Client: My target is subunit 7 of the cytochrome b-c1 complex from green plants. Where does my 66-residue minibinder sit on it?

Target: MALSAFTRWLTDPSRNWFARQHCKTVSRRLKNYGLRYDDLYDPMYDLDIKEALARLPRGIVDARNQRLKRAMDLSMKHEYLSKDLQAKQTPFRSYLQDMLALVKKERAEREALGALPLYQRTIP

Starting binder: DDDNIEMAEFVLHQLRDVVYDYGGDMSPEELRIFEEAIEILEKAVESDDPAEAMRALQEVRALLSQ

Here is the predicted structure of the unmutated complex.
């Protein structure tokens, strides 16, 4: 189970240094392609992510799609984003997490109501 | 270029991923601890203060070490 390994990774002094190095590695790789961490959530494999993206403002979704297209183009050409643009990236700034949490909460509430006897759901 | 805010943001993503991927396997107490850790880091990131980010990272380490 990943919880025990994650806890050791974060709390063990020797592994904490590794966690900081891993953070720097992930940050650099995201900056190389102009990506944000939230861009890596794939709606093809998770309906909650698909619904969350459908509910986000169009401008946020369009920006996500443009970053993904640019990253694909750079990867196919074996190139990185220019150094000036890399410096402007905020790879860990979240845009998806609040909406994803809301979608999951709403789905859990619907499932709980669906478990009630039908007569209770049709009687106010 | 040590950025405690960036590290706090990264750890926050890791904690959210754990809850997202494994929350169904967590006890109520484990889930509460992880959600508390997430809240601590969310406040620190929102403050945009590297000293608060460092304190939050230390507090979360202590919390998860229980």
């Amino acid at each position: 189970m990943a919880l025990s390994a994650f806890t050791r990774w974060l709390t063990d002094p020797s592994r904490n240094w590794f966690a900081r190095q891993h953070c720097k590695t992930v940050s650099r790789r995201l900056k190389n392609y102009g990506l944000r961490y939230d861009d890596l959530y794939d709606p093809m494999y998770d309906l909650d992510i698909k619904e969350a993206l459908a509910r986000l403002p169009r401008g946020i979704v369009d920006a996500r799609n443009q970053r993904l297209k640019r990253a694909m183009d750079l990867s196919m050409k074996h190139e990185y984003l220019s150094k000036d643009l890399q410096a402007k990236q905020t790879p860990f700034r979240s845009y998806l997490q609040d909406m994803l949490a809301l979608v999951k909460k709403e789905r859990a509430e619907r499932e709980a109501l669906g478990a009630l006897p039908l007569y209770q759901r049709t009687i106010p | 270029d040590d950025d405690n805010i960036e590290m706090a943001e990264f750890v926050l993503h890791q904690l959210r991923d754990v809850v997202y991927d494994y929350g169904g396997d967590m006890s109520p107490e484990e889930l509460r601890i992880f959600e508390e850790a997430i809240e601590i880091l969310e406040k620190a990131v929102e403050s945009d203060d590297p000293a608060e980010a460092m304190r939050a990272l230390q507090e979360v380490r202590a919390l998860l070490s229980q």

Consultant: The site is mostly helical. The binder's first helix runs across the target's hydrophobic L3, F6, L10 and F92 and polar R20, S27 and Q97. Every structure and outcome here is computed from modelled interfaces, not measured.

Client: What does H13Q+R16Q in the first helix do?

Consultant: It is predicted to be severely damaging. Binder H13 lies against target Y37 and F92, hydrogen-bonding to the F92 backbone, while R16 meets target Q97. With two glutamines the binder cannot be placed reliably, and neither swap can be blamed alone.

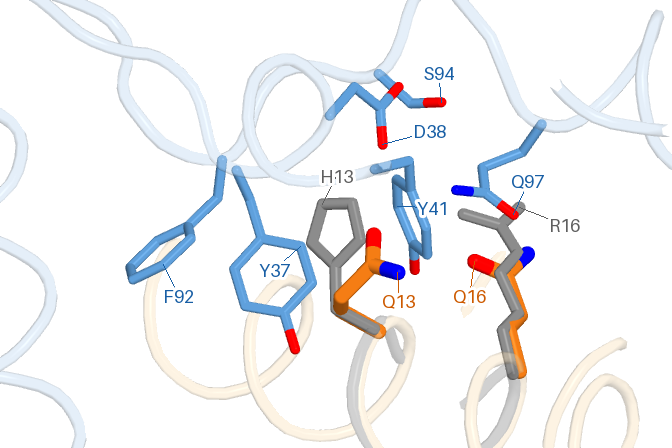
H13Q+R16Q overlaid on the earlier pose, with old side chains gray, new ones orange, and target residues including Y37, F92 and Q97 blue. Only one of the repeated predictions is pictured each time, with dashes for its possible hydrogen bonds; a bond that most other predictions lack is treated as absent in the text.

Client: And D2H+Y20H, in the same helix?

Consultant: Predicted binding is about unchanged, so the starting binder remains the working design. Position 2 has no lasting target contact either way. H20 keeps the tyrosine's hydrogen bond to target D46 and its contacts with L100 and K104, suggesting one polar ring can replace another.

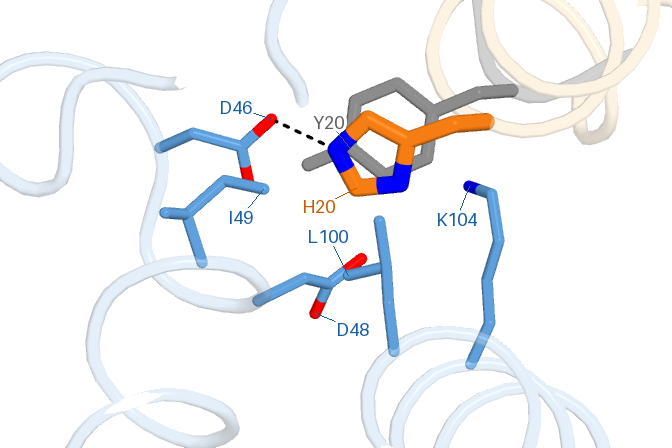
Y20H beside target D46, L100 and K104.

Client: How does Q14K+Q58A fare?

Consultant: Predicted binding is stronger, and this becomes the working design. Binder residue 14 rests against target F6 before and after, and residue 58, in the third helix, stays off the interface. The contacts neither explain the gain nor assign it to one swap.

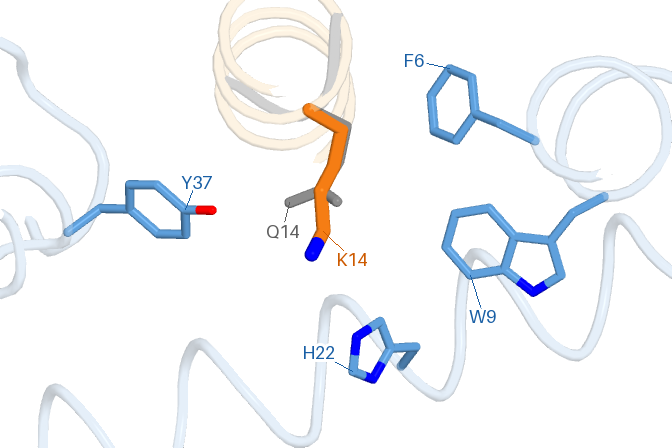
Q14K with target F6, W9, H22 and Y37.

Client: What about Y20I?

Consultant: It is predicted to be advantageous and is kept. Isoleucine gives up the hydrogen bond to target D46 but adds Q97, L100 and A101 to the contact with K104, so a compact hydrophobic group seems to suit this target helix. Binder H13 also shifts from target F92 toward D38, Y41 and Q97.

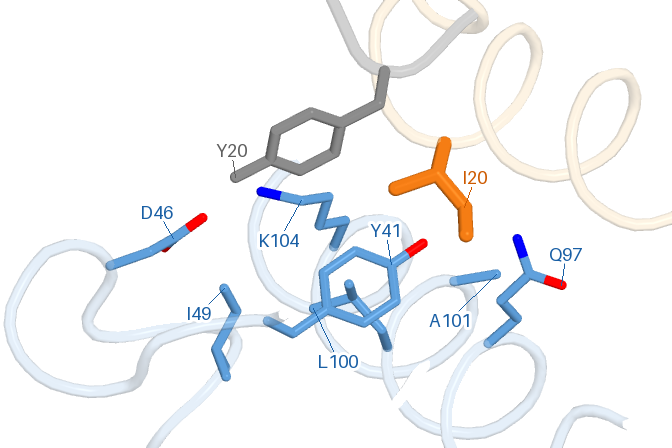
Y20I among target D46, Q97, L100, A101 and K104.

Client: And V11W, in the middle of the first helix?

Consultant: Predicted binding is weaker, so valine stays. Both side chains contact target L10. The much larger ring finds no further partner and may be awkward to accommodate.

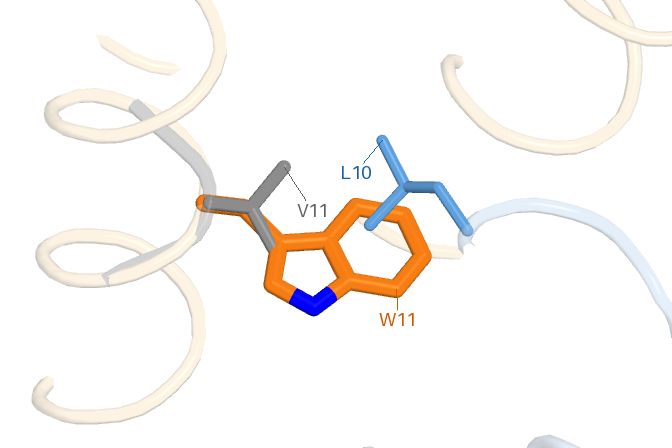
V11W next to target L10.

Client: What happens with R16K?

Consultant: This swap is predicted to be advantageous and joins the working design. Lysine retains the contact with target Q97 and adds a salt bridge to D98. The charge is the same, so the shorter side chain probably positions it better.

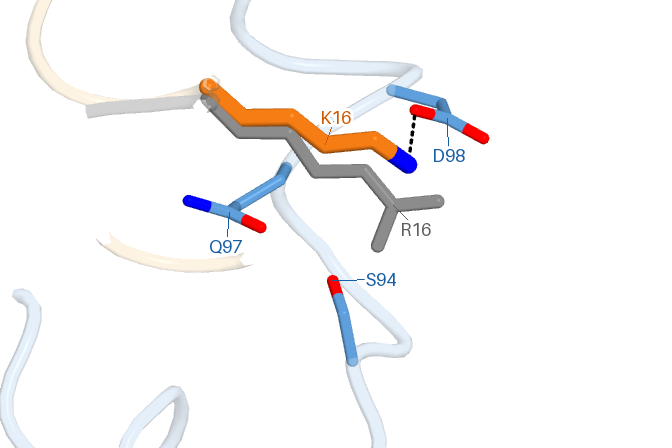
R16K with target S94, Q97 and D98.

Client: How about D3E+M7F, early in the first helix?

Consultant: The pair is predicted to be tolerated, with no real gain, and is not kept. The longer E3 turns a glancing contact with target K24 into a salt bridge, while F7 covers target A19, R20 and C23 as methionine does. An extra salt bridge need not improve a design.

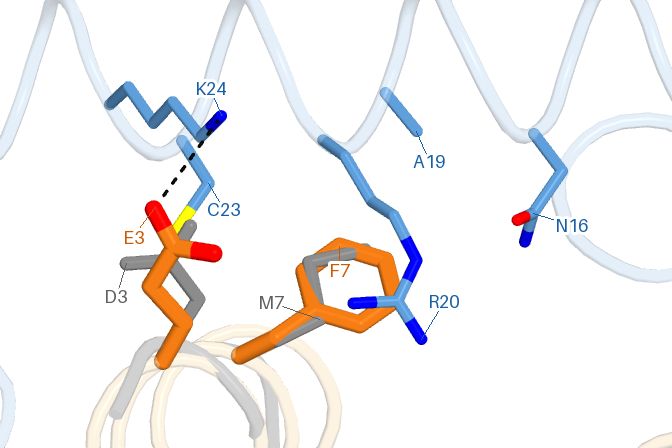
D3E+M7F near target A19, R20, C23 and K24.

Client: What does H13Q do alone?

Consultant: It weakens predicted binding, so histidine stays. Glutamine still hydrogen-bonds to target D38, but trades Y41 for F92 and loses the side-chain hydrogen bond to Q97. Binder F10 and K14 also lose hold of target Y37, suggesting that the histidine ring organizes this region.

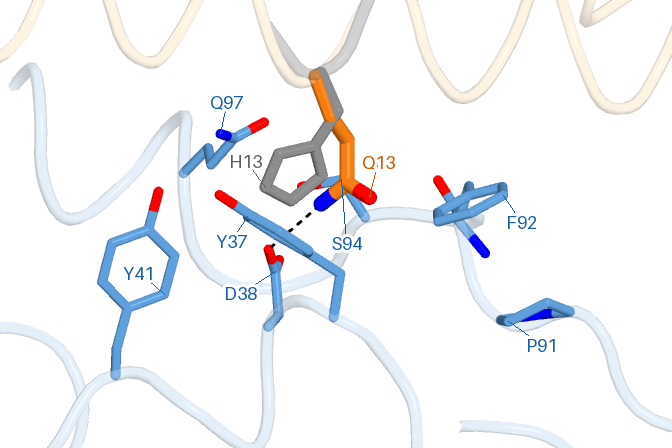
H13Q among target Y37, D38, Y41, F92 and Q97.

Client: And F10W+V18I, both in the first helix?

Consultant: The pair is predicted to be damaging and is dropped. W10 gains target F6 and A19 but loses Y37, as does binder K14, while I18 reaches target L3 as well as F6. Losing Y37 may outweigh the additions, though the swaps' effects cannot be separated.

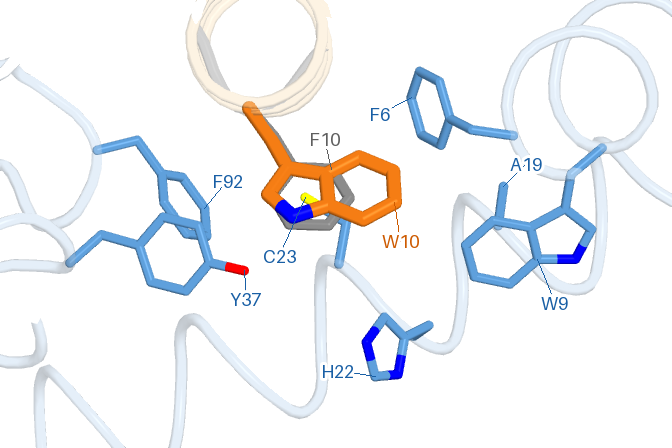
F10W with target F6, W9, A19, Y37 and F92.

Client: What about Y22L, late in that helix?

Consultant: Predicted binding is far weaker, and tyrosine stays. Y22 has no persistent target contact in the working design, whereas leucine reaches target L3. Binder F10 again loses target Y37, but the contacts hardly account for so large a drop.

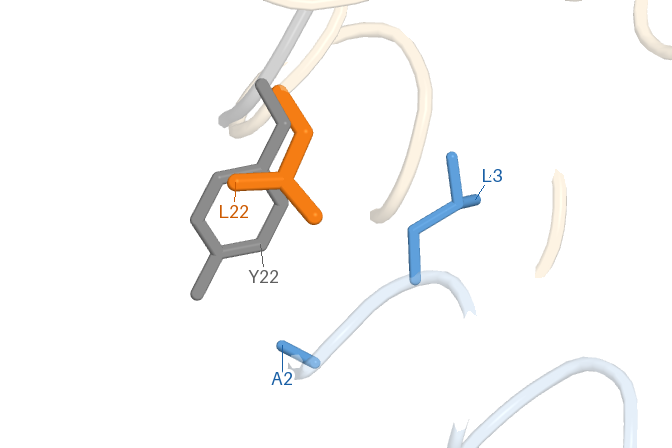
Y22L beside target A2 and L3.

Client: How does E6F+K16L come out?

Consultant: It is predicted to be severely damaging and is discarded. Binder E6 hydrogen-bonds to target S27 and pairs with K31, while K16 pairs with target D98. Hydrophobic replacements can supply none of these bonds, which may be why no dependable binding arrangement emerges.

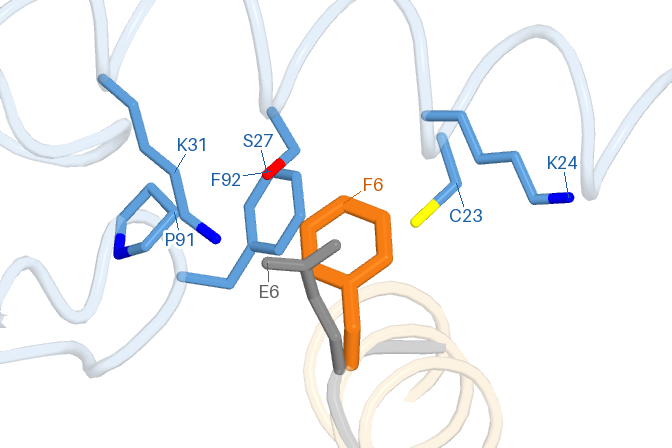
E6F overlaid on the earlier pose, near target S27, K31 and F92.

Client: And E9Q+I20W?

Consultant: Predicted binding is much weaker, so the working design stands. Neutral Q9 lies against target F92 instead of forming a salt bridge with R93. W20 keeps target A101 and K104 but loses Q97 and L100. The lost charge, the poorer fit or both could be responsible.

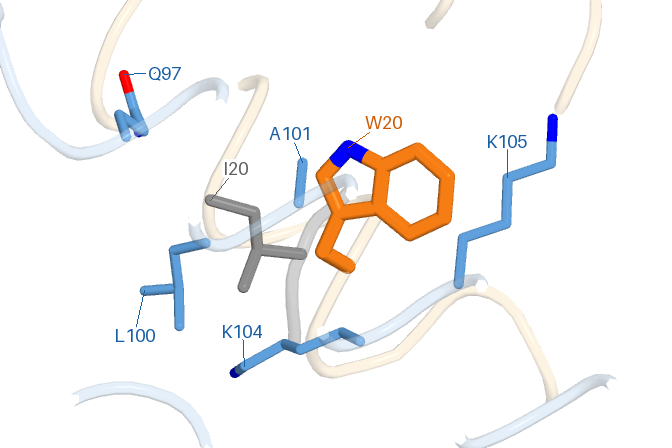
I20W with target Q97, L100, A101 and K104.

Client: What does E6F+V11I give?

Consultant: Far weaker predicted binding, and neither swap is kept. Binder F6 leans on target K31 without the glutamate's salt bridge, S27 hydrogen bond or F92 contact. I11 meets target L10 just as valine does, making position 6 the likelier cause, though it is not isolated.

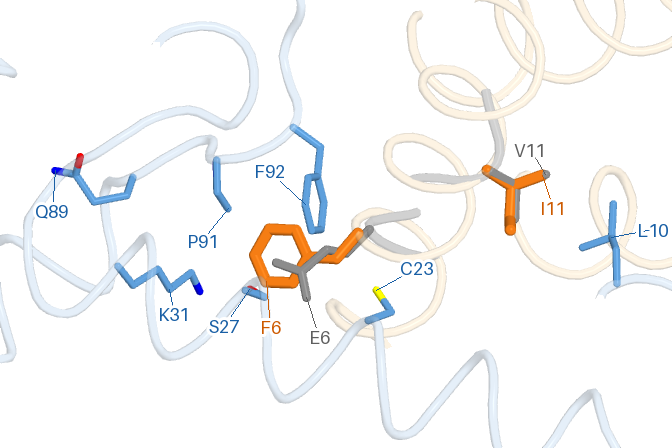
E6F+V11I near target L10, S27, K31 and F92.

Client: What about E30M+S65E, in the second and third helices?

Consultant: The pair is predicted to be tolerated but brings no advantage and is left out. Binder residue 30 only grazes target L3 in either form, and E65 settles more closely against target T11. Both positions seem peripheral.

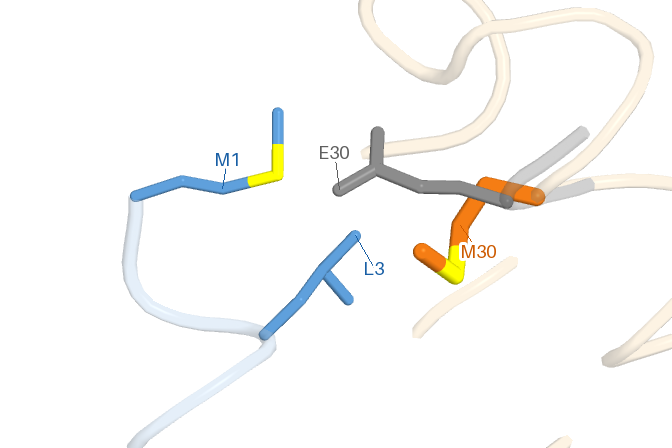
E30M beside target M1 and L3.

Client: And R61I, in the third helix?

Consultant: It is predicted to be highly damaging, so arginine stays. Both residues touch target T11, leaving the loss unexplained by contacts. Arginine's charge, reach or greater preference for helices might matter.

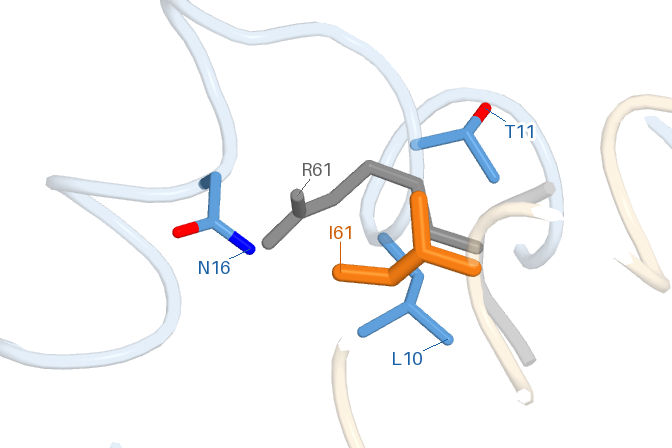
R61I with target L10, T11 and N16.

Client: How does N4D fare, near the start of the first helix?

Consultant: Predicted binding is essentially the same, and asparagine stays. Its hydrogen bond to target R20 becomes a salt bridge with aspartate, so either polar partner appears adequate.

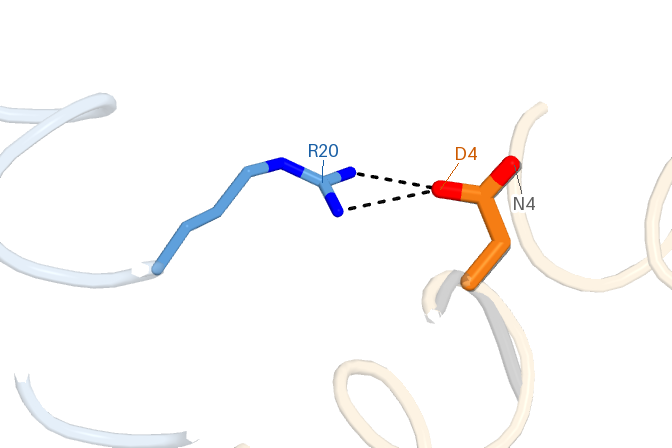
N4D next to target R20.

Client: What about D17E+E42K, in the first and second helices?

Consultant: The pair is predicted to be advantageous and is kept. E17 loses the aspartate's hydrogen bonds to target Y41 and Q97 and only brushes that patch. K42 has no stable target contact, but the swap removes a negative charge near target D98. Relieved repulsion is a plausible explanation, although neither swap is seen alone.

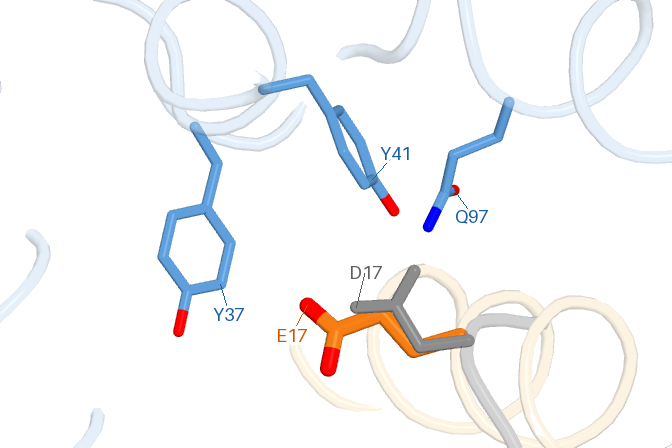
D17E with target Y37, Y41 and Q97.

Client: Which design is best overall?

Consultant: The one carrying Q14K+R16K+D17E+Y20I+E42K+Q58A. Its predicted binding is far stronger than the starting binder's, and its interface is modelled with confidence.

Final binder: DDDNIEMAEFVLHKLKEVVIDYGGDMSPEELRIFEEAIEILKKAVESDDPAEAMRALAEVRALLSQ

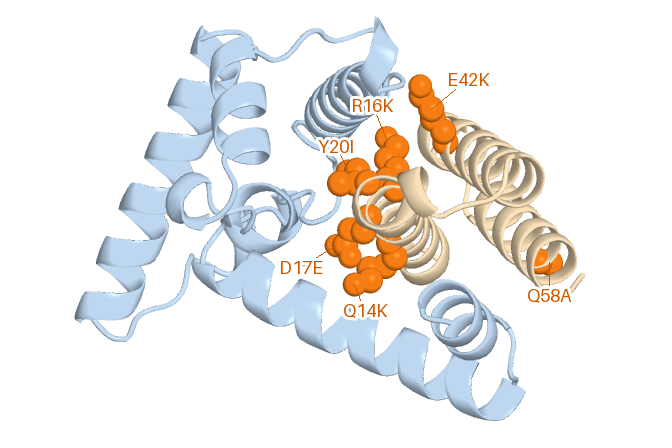
The whole final complex, with the target pale blue, the binder pale orange and side chains that differ from the start as orange spheres.

Client: So what does this target want from a binder?

Consultant: The predictions favor one main helix that combines fitted hydrophobic groups with complementary charges. On the binder, that means phenylalanine at 10 and histidine at 13 around target Y37, a small side chain at 11 against target L10, and compact isoleucine at 20 against target L100 and A101. Binder L15, V18 and F34 cover the target's L3 and F6 patch.

For charge, they favor glutamates at 6 and 9 facing target K31 and R93, lysine at 16 facing target D98, and perhaps no acid at 42, though the evidence for 6, 9 and 42 comes from paired swaps. They also favor keeping binder Y22 and R61, for unclear reasons. They disfavor designs that remove those salt bridges or put tryptophan at 10, 11 or 20.